# An antibody Fv against a Verrucomicrobiota POTRA domain-containing protein

The binder covers a surface where helices meet strands on a POTRA domain-containing protein from a Verrucomicrobiota bacterium. Every structure and binding outcome here is computed rather than measured.

Target sequence: MKALGFLGLFFIMNGSPLFAGPLQFAGGDGSSIESAVIIRGAKNEGEGISAEHQYLSSHFGSWFLKRQALINKKGRFYDQMQITDKTGSDRLVYFDITEFFAK

Starting design: VH: EVQLVESGGGLVQPGGSLRLSCAASGFTFSIYNMVWVRQAPGKGLEWVAFIKFNGSKKYYADTMKGRFTISRDNSKNTLYLQMNSLRAEDTAVYYCTRNSLIQASQPVWGQGTLVTVSS VL: DIQMTQSPSSLSASVGDRVTITCSASSSVYYYYWYQQKPGKSPKPWIYRTNNLHSGVPSRFSGSGSGTDFTLTISSLQPEDFATYYCQHLFSYPGTFGQGTKVEIK

Computed backbone of the complex, before any changes:
């Protein structure tokens, strides 16, 4: 059990306490649509964006966004994020955002 | 190419009603969340209303709540704003935008339509 | 609602000056968005997700910040940069705008 993913962050930043349930990351490593990181437990797009940021920071440290695109494929929605990490390396990270975006 | 074209603005008396339309072209309208933003003459930008791509959720600024209704017809690629009980302070240029929380890296703004509320 | 406060409300500067506009949110947001608007025109998307320039935006523009405090910087002001600049958050609804900062020629 990932204690941080369960008890992780109080998000008062959304103008209210948010904690109906824990944010979870499922799926793969985000290197392709087929292995997209699945974001679960976000109640709205704001929490979803925060979860993407949390995932990227925890896995890549310092990073910045080069570009972003929304992809709709077979009824699912993906946030394709092209980032540059602290070493100057570029990569694409795919998030399946269907749970919070499509609701 | 991606376009948003607002229409339906005009002169209306206080207490009157007006329906704005926003015609979308050049993109798959039915997967984009949509927003109305307005700007009174000489004033700043004011967020008005939001609608989910499938119409399942709508949010309004407090000052418009109960008077304005956002809607969409995905089969016609059209966004609407029904404005009732209009007041002088509703005088503004109204813009429709493709500018949601997730999709803000590819925003599109129309040229706007002017609503004037005066007796 | 999250309130957005821009500072200054207006400024006068000379061509070549470094200009900084700040935007403060009443609670933490992850990303800020900036727009440029000239009189009689629709707002133009300028900076997205805090520090990403939209297509066609000159490299003299930059954005930075985190949490509640964000900046837009023009490293060397050019004549075409005289406009009003707005910040916005999109973290929650309503996605409120700052009141604007008018940049004028000195």
């Amino acid at each position: 059990m990932k204690a941080l993913g369960f008890l992780g962050l109080f998000f008062i930043m959304n103008g209210s306490p948010l904690f109906a349930g824990p944010l979870q990351f499922a799926g793969g490593d985000g290197s392709s649509i087929e292995s997209a990181v699945i974001i679960r437990g976000a109640k709205n797009e704001g929490e979803g964006i925060s979860a993407e940021h949390q995932y990227l920071s925890s896995h890549f440290g310092s990073w910045f966004l080069k570009r972003q695109a929304l992809i709709n494929k077979k009824g699912r929605f993906y946030d394709q994020m092209q980032i540059t990490d602290k070493t100057g390396s570029d990569r694409l990270v795919y998030f399946d955002i269907t749970e919070f975006f499509a609701k | 190419e991606v376009q948003l074209v607002e229409s339906g603005g005009g002169l209306v008396q206080p207490g009157g009603s007006l329906r704005l339309s926003c015609a979308a072209s050049g993109f798959t309208f039915s997967i984009y969340n949509m927003v109305w933003v307005r700007q009174a003459p000489g004033k700043g930008l004011e967020w008005v209303a939001f609608i989910k791509f499938n119409g399942s959720k709508k949010y309004y600024a407090d000052t418009m709540k109960g008077r304005f209704t956002i809607s969409r017809d995905n089969s016609k690629n059209t966004l609407y704003l029904q404005m009732n009980s209009l007041r002088a302070e509703d005088t503004a240029v109204y813009y429709c935008t493709r500018n949601s929380l997730i999709q803000a890296s590819q925003p599109v703004w129309g040229q706007g339509t002017l609503v004037t509320v005066s007796s | 609602d999250i309130q957005m406060t821009q500072s200054p409300s207006s400024l006068s500067a000379s061509v070549g000056d470094r200009v900084t506009i700040t935007c403060s949110a009443s609670s933490s947001v992850y990303y800020y968005y900036w727009y440029q608007q000239k009189p009689g025109k629709s707002p133009k998307p300028w900076i997205y997700r805090t520090n990403n320039l939209h297509s066609g935006v000159p490299s003299r523009f930059s954005g930075s910040g985190s949490g509640t405090d964000f900046t837009l910087t023009i490293s060397s002001l050019q004549p075409e940069d005289f406009a009003t600049y707005y910040c916005q958050h999109l973290f929650s609804y309503p996605g409120t705008f700052g009141q604007g900062t008018k940049v004028e020629i000195k």

The helices contribute Glu45, Gly46, Ile49, His53, Phe100 and Phe101, while the strands contribute Leu65, Gln68, Leu70, Asn72, Phe77 and Asp79. HC and LC mark the binder's heavy and light chains, each numbered sequentially; unprefixed residues belong to the target. Each candidate is compared with the working design, the best so far.

## LC Phe91Trp

LC Phe91, in CDR-L3, rests against Gly46. By your best estimate, does tryptophan strengthen, weaken or preserve predicted binding?

Result: Preserves it, by this estimate, and the working design stays. Tryptophan touches the same glycine, so its larger ring apparently adds nothing useful.

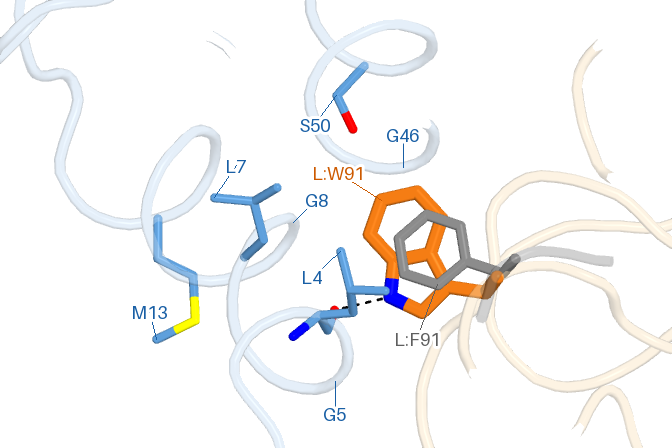
LC Phe91Trp near target Gly46 and Ser50, with the old side chain gray, the new one orange and target residues blue. Only one of the repeated predictions is pictured each time, with dashes for its possible hydrogen bonds; some don't hold up in repeat predictions, and the text doesn't count them.

## LC Ser28Gly

LC Ser28, in CDR-L1, has no consistent contact with the target. How does glycine here compare with the working design?

Result: It probably matches it, and is not kept. Glycine makes no lasting contact either, suggesting this position matters little to the interface.

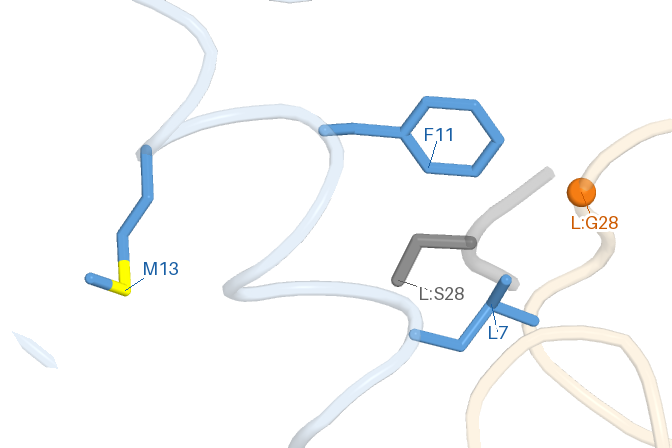
LC Ser28Gly with target Leu7, Phe11 and Met13.

## LC Phe91Arg

Arginine replaces the LC Phe91 ring lying against Gly46. Does this make a better predicted binder?

Result: No, the prediction is about the same, so phenylalanine stays. Arginine only grazes Gly46. LC Tyr30 picks up that glycine but leaves His53, and LC Arg49 loses its packing against Gln68. An aromatic ring seems dispensable here.

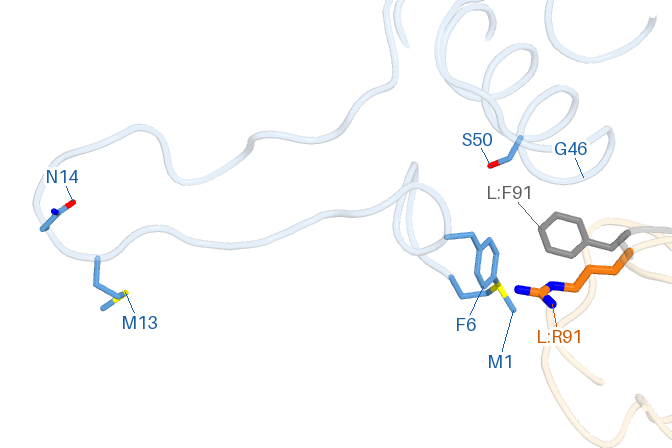
LC Phe91Arg with target Met13, Gly46 and Ser50.

## HC Ile31Val

HC Ile31, in CDR-H1, lies against Asn72 and Phe77. How does the smaller valine change predicted affinity?

Result: Probably leaves it unchanged, and isoleucine stays. Valine reaches both residues, so the extra carbon appears unnecessary. Elsewhere, LC Asn52 stops packing against Leu65.

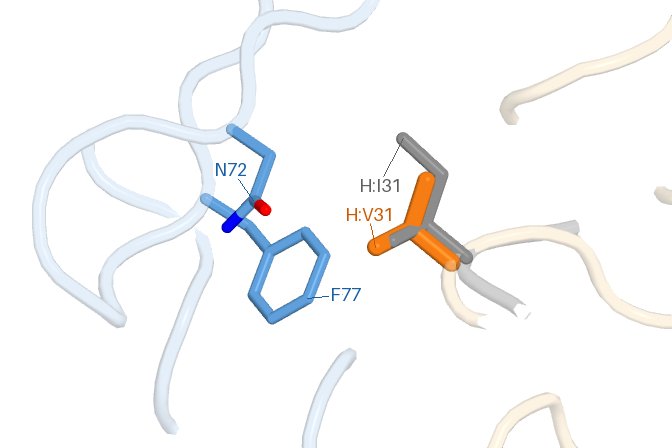
HC Ile31Val beside target Asn72 and Phe77.

## HC Ser105Arg

HC Ser105, in CDR-H3, nestles against Gln68 and hydrogen-bonds to its side chain and backbone. Would you expect arginine to strengthen, weaken or preserve binding?

Result: Weakens it, by this estimate, and it is dropped. The model cannot place this candidate reliably. Arginine is plausibly too long for the close approach that serine's hydroxyl allows.

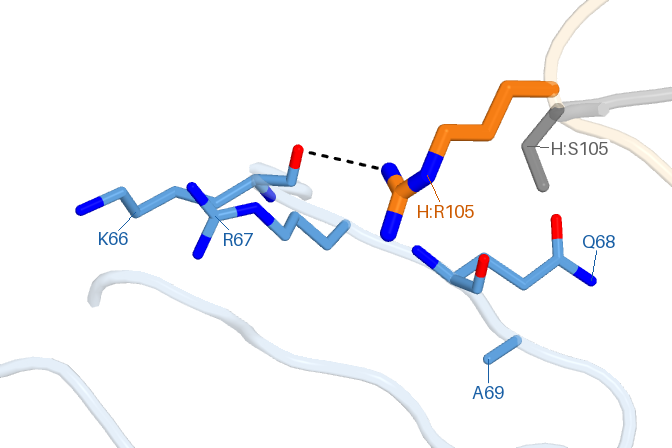
HC Ser105Arg beside target Lys66, Arg67, Gln68 and Ala69.

## HC Lys52Phe

HC Lys52, in CDR-H2, forms a salt bridge with Glu45 and a hydrogen bond to the Phe101 backbone. How does phenylalanine compare with the working design?

Result: It probably underperforms by a wide margin, so lysine stays. No dependable pose emerges, but an uncharged ring can supply neither interaction, which likely explains the loss.

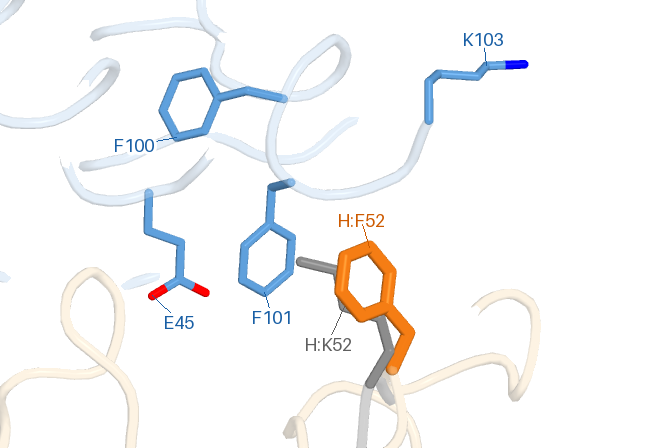
HC Lys52Phe among target Glu45, Phe100, Phe101 and Lys103.

## HC Leu101Ile

HC Leu101, in CDR-H3, sits against Glu45 and Ile49. Does isoleucine make a better predicted binder?

Result: No, it is predicted to be no different, and leucine stays. Isoleucine keeps both contacts, though LC Asn52 stops packing against Leu65. Either hydrophobic shape seems to fit.

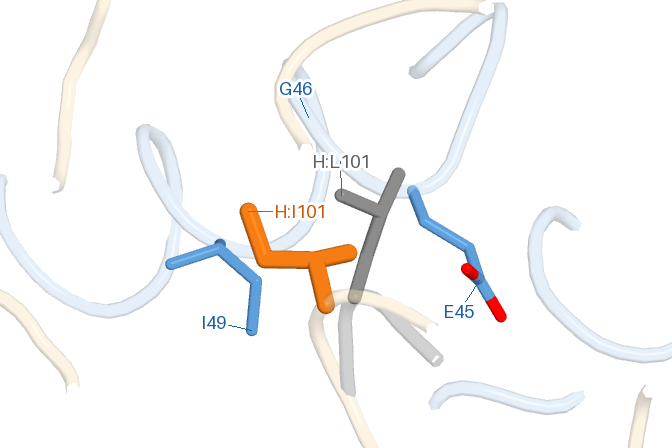
HC Leu101Ile against target Glu45, Gly46 and Ile49.

## HC Lys57Asp, LC Asn52Trp and LC Phe91Leu

HC Lys57, in CDR-H2, brushes Lys103. LC Asn52, in CDR-L2, touches Leu65 and hydrogen-bonds to its backbone, and LC Phe91 meets Gly46. How do these mutations together change predicted affinity?

Result: They probably lower it, and none is kept. The pose is too uncertain to read contacts from. Tryptophan may crowd the strand, but no mutation can be singled out.

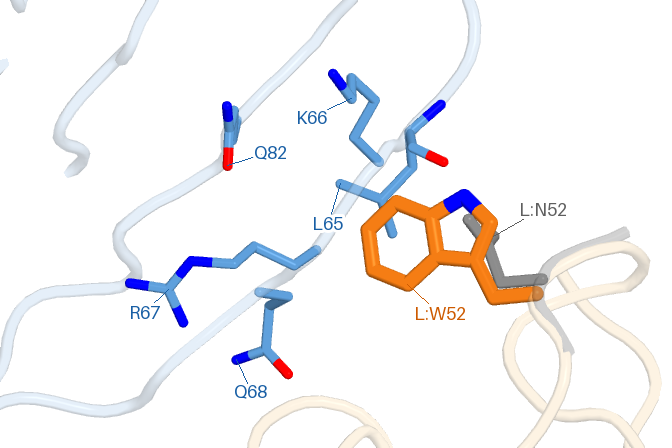
LC Asn52Trp, laid onto the earlier design's pose, beside target Leu65, Lys66, Arg67 and Gln68.

## HC Ile31Leu

Leucine replaces HC Ile31 at its contact with Asn72 and Phe77. Would you expect binding to be strengthened, weakened or preserved?

Result: Weakened, by this estimate, so isoleucine stays. There is no trustworthy pose to explain why. Since valine is tolerated and leucine is equally nonpolar, shape may matter more here than hydrophobicity.

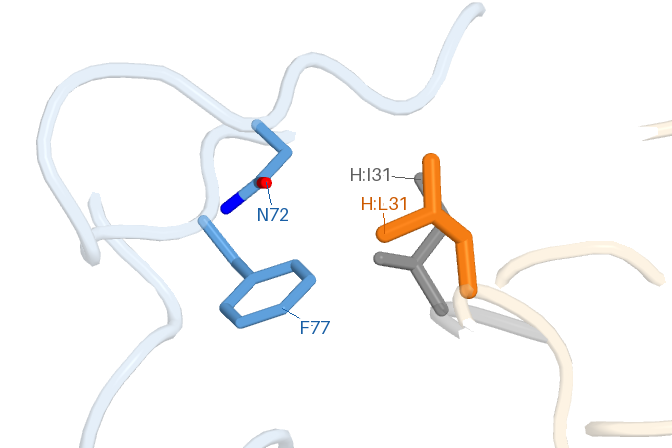
HC Ile31Leu beside target Asn72 and Phe77.

## LC Tyr30Ile

LC Tyr30, in CDR-L1, leans on Ser50 and His53. How does isoleucine compare with the working design?

Result: It probably outperforms it, and becomes the working design. Isoleucine contacts Gly46, Ile49 and Ser50, while LC Phe91 gains a backbone hydrogen bond with Gly46 and touches Glu47. A compact side chain may let the light chain settle closer to this helix. That apparently outweighs losing the HC Ile31 contact with Phe77, the HC Lys52 salt bridge and the HC Ser105 bond to the Gln68 backbone in this model.

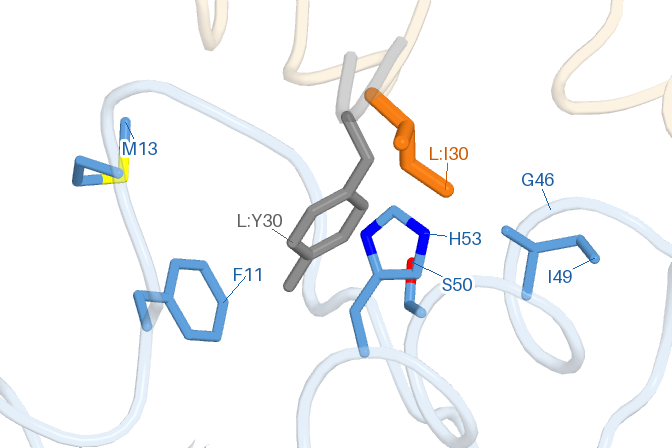
LC Tyr30Ile along target Gly46, Ile49, Ser50 and His53.

## HC Gln103Val

HC Gln103, in CDR-H3, now touches Leu70 and Phe101. Does valine make a better predicted binder?

Result: No, the prediction is much the same, and glutamine stays. Valine keeps only Leu70, while HC Tyr32 also reaches Leu70 and HC Ile31 regains Phe77. These changes may cancel out.

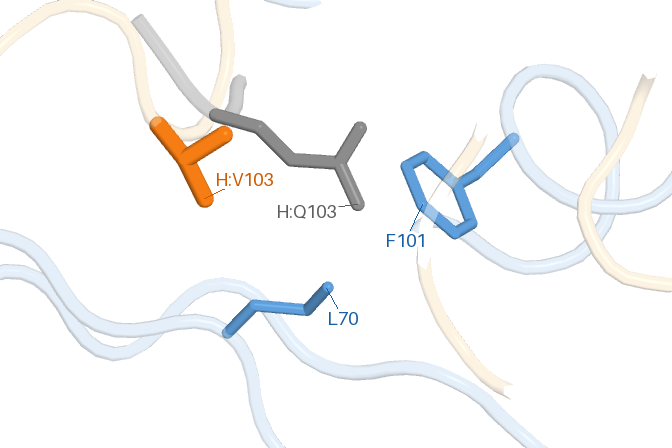
HC Gln103Val near target Leu70 and Phe101.

## HC Ile31Asp, HC Ile102Phe and LC Asn52Val

HC Ile31 now only skims Asn72, Phe77 and Phe101, and LC Asn52 has no stable contact. HC Ile102, in CDR-H3, meets Ile49, Leu70, Ile97 and Phe101, with its backbone hydrogen-bonded to Gln68. How do these mutations change predicted affinity?

Result: They probably raise it, and all are carried forward. HC Asp31 hydrogen-bonds to Asn72, and LC Val52 lies against Leu65 and Lys66. HC Phe102 keeps the backbone bond and touches Glu45, Ile49, Asp79, Ile97, Phe100 and Phe101. LC Tyr31 also gains packing against Ile49, and LC Arg49 against Gln68. The ring plausibly fills a largely hydrophobic pocket better, but the credit belongs to the set.

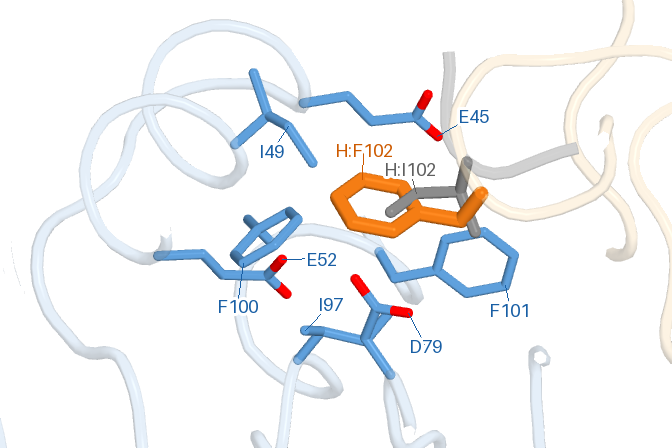
HC Ile102Phe among target Glu45, Ile49, Asp79, Ile97, Phe100 and Phe101.

## HC Phe102Thr, LC Tyr31Leu and LC Tyr48Ser

HC Phe102 occupies that pocket. LC Tyr31, in CDR-L1, touches Ile49 and His53 and hydrogen-bonds to the histidine. The framework residue LC Tyr48 grazes Arg67 and Gln68. Would you expect this combination to strengthen, weaken or preserve binding?

Result: Weakens it greatly, by this estimate, and it is discarded. HC Thr102 loses Ile49, Asp79 and Phe100, LC Leu31 keeps only Ile49, and LC Ser48 makes no regular contact. An underfilled pocket is a likely contributor, though this candidate cannot separate the mutations.

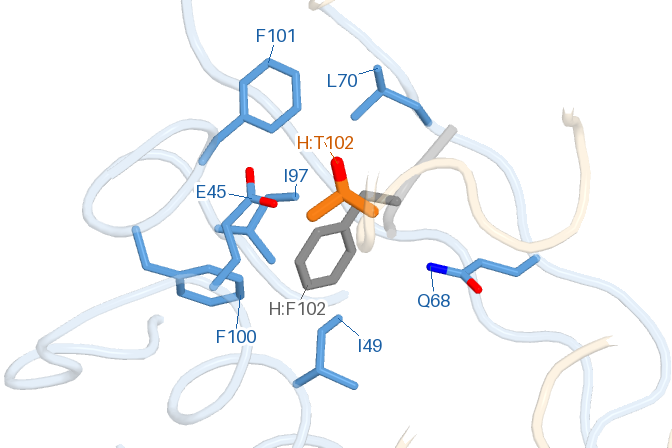
HC Phe102Thr among target Glu45, Ile49, Gln68, Ile97, Phe100 and Phe101.

## LC Tyr31Leu

Leucine alone replaces LC Tyr31, which touches Ile49 and hydrogen-bonds to His53. How does it compare with the working design?

Result: It probably outperforms it, and becomes the working design. Leucine lies against both residues without the hydrogen bond, and HC Gln106 gains a bond to the Leu70 backbone. Nonpolar fit seems to count for more here than the hydroxyl. The previous candidate's loss therefore probably stems from HC Phe102Thr, LC Tyr48Ser or both.

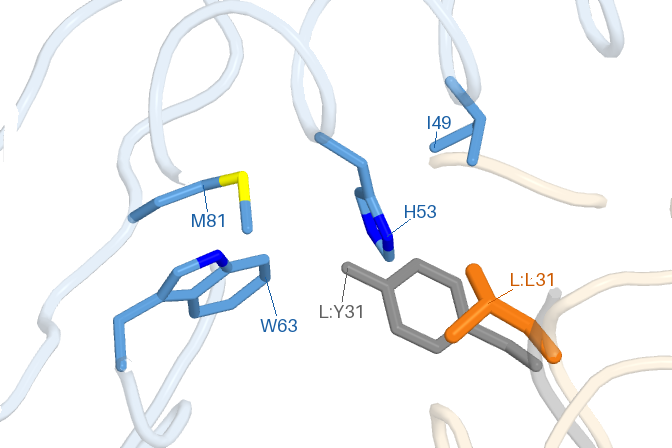
LC Tyr31Leu beside target Ile49, His53, Trp63 and Met81.

## HC Asn54Asp, HC Phe102Asn and LC Tyr93Arg

HC Asn54, in CDR-H2, lightly touches Ala102. HC Phe102 sits among Ile49, Ile97, Phe100 and Phe101, and LC Tyr93, in CDR-L3, hydrogen-bonds to Glu45. Do these mutations make a better predicted binder?

Result: No, a far worse one in the prediction, and none is kept. LC Arg93 forms a salt bridge with Glu45 and bonds to the backbone of Ala102 and Lys103. However, HC Asp54 has no consistent contact, HC Asn102 keeps only its backbone bond to Gln68, the pose shifts and HC Ser105 leaves Gln68. The new polar contacts apparently cannot offset these losses.

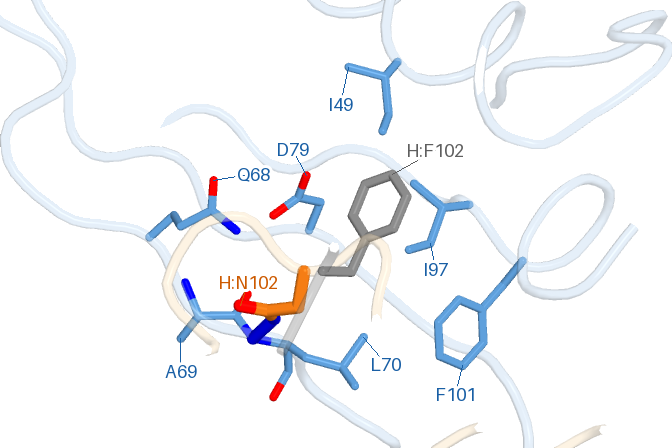
HC Phe102Asn among target Ile49, Gln68, Asp79, Ile97 and Phe101.

## HC Phe102Asn

Asparagine alone replaces the HC Phe102 ring in the pocket between Ile49 and Phe101. How does it change predicted affinity?

Result: Probably lowers it sharply, so phenylalanine stays. Asparagine touches only Phe101, and the hydrogen bonds from HC Ser105 to Gln68 and HC Gln106 to Leu70 disappear. This mutation suffices for a large loss, suggesting that a bulky hydrophobic residue here also steadies the rest of CDR-H3.

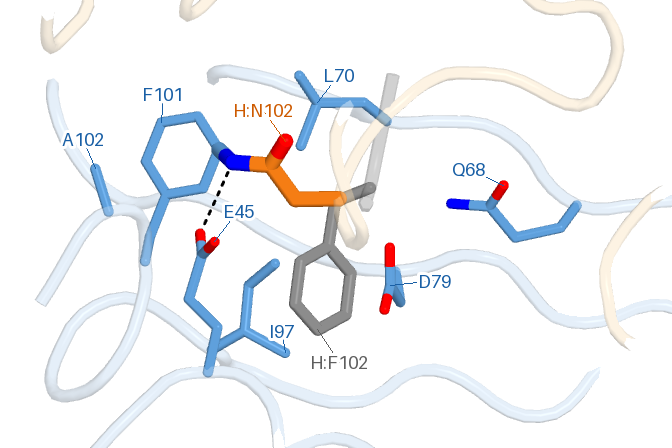
HC Phe102Asn among target Glu45, Gln68, Leu70, Ile97 and Phe101.

## HC Leu101Arg

Arginine replaces HC Leu101 against Glu45 and Ile49. Would you expect it to strengthen, weaken or preserve binding?

Result: Weakens it greatly, by this estimate, and leucine stays. Arginine keeps both contacts and adds a salt bridge with Glu45. LC Arg49 gains a hydrogen bond to Gln68, but HC Ser105 loses its hold there entirely. Unlike isoleucine, the long charged side chain may disturb how the loop sits.

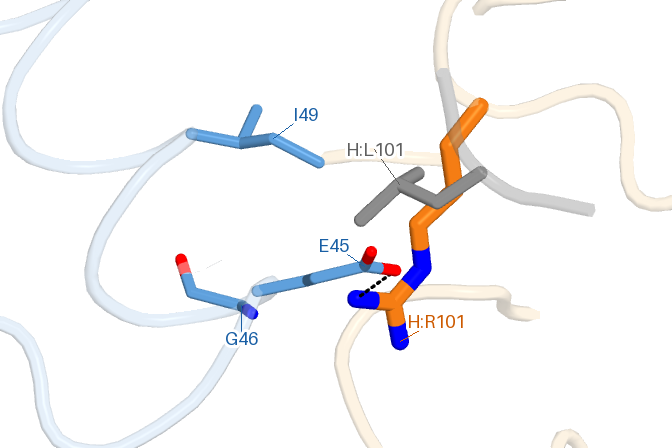
HC Leu101Arg against target Glu45, Gly46 and Ile49.

## LC Tyr93Leu

LC Tyr93 hydrogen-bonds to Glu45. How does leucine here compare with the working design?

Result: It probably underperforms by a long way, so tyrosine stays. Leucine makes no lasting contact, and LC Ile30 loses Ile49, although LC Phe91 gains a backbone bond with Gly46. Removing a hydrogen-bond partner from Glu45 is the likely cause.

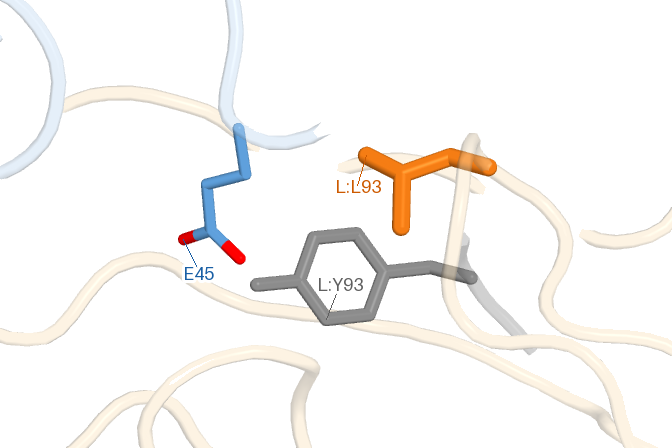
LC Tyr93Leu near target Glu45.

## What this target wants

The best design carries HC Ile31Asp, HC Ile102Phe, LC Tyr30Ile, LC Tyr31Leu and LC Asn52Val. It is predicted to bind far better than the starting design, with a confidently modelled interface.

Final design: VH: EVQLVESGGGLVQPGGSLRLSCAASGFTFSDYNMVWVRQAPGKGLEWVAFIKFNGSKKYYADTMKGRFTISRDNSKNTLYLQMNSLRAEDTAVYYCTRNSLFQASQPVWGQGTLVTVSS VL: DIQMTQSPSSLSASVGDRVTITCSASSSVILYYWYQQKPGKSPKPWIYRTNVLHSGVPSRFSGSGSGTDFTLTISSLQPEDFATYYCQHLFSYPGTFGQGTKVEIK

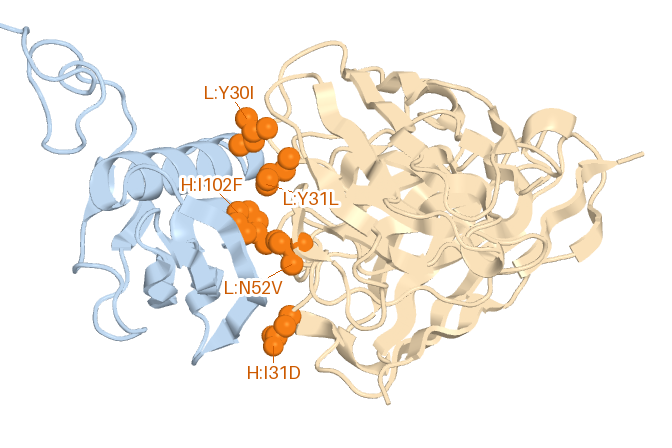
The final complex, with the target pale blue, the binder pale orange and side chains that differ from the start as orange spheres.

The predictions favor a large hydrophobic residue at HC 102, where phenylalanine meets Ile49, Ile97, Phe100 and Phe101. Around Ile49 they favor branched aliphatic side chains at HC 101, LC 30 and LC 31.

They also favor polar partners for Glu45, supplied in the final model by HC Lys52, LC Tyr93 and the untested HC Asn33, and a small hydrogen-bonding residue at HC 105 against Gln68. HC Asp31 facing Asn72 and LC Val52 against Leu65 fit well, though they are supported only as part of a combination. LC 28, LC 91 and HC 103 tolerate the single mutations tried.

The predictions argue against small polar residues at HC 102, arginine at HC 101 or HC 105, leucine at HC 31, and nonpolar replacements for HC Lys52 or LC Tyr93. A new salt bridge to Glu45 appears to be a poor trade when it comes with a loosened CDR-H3 hold on Gln68.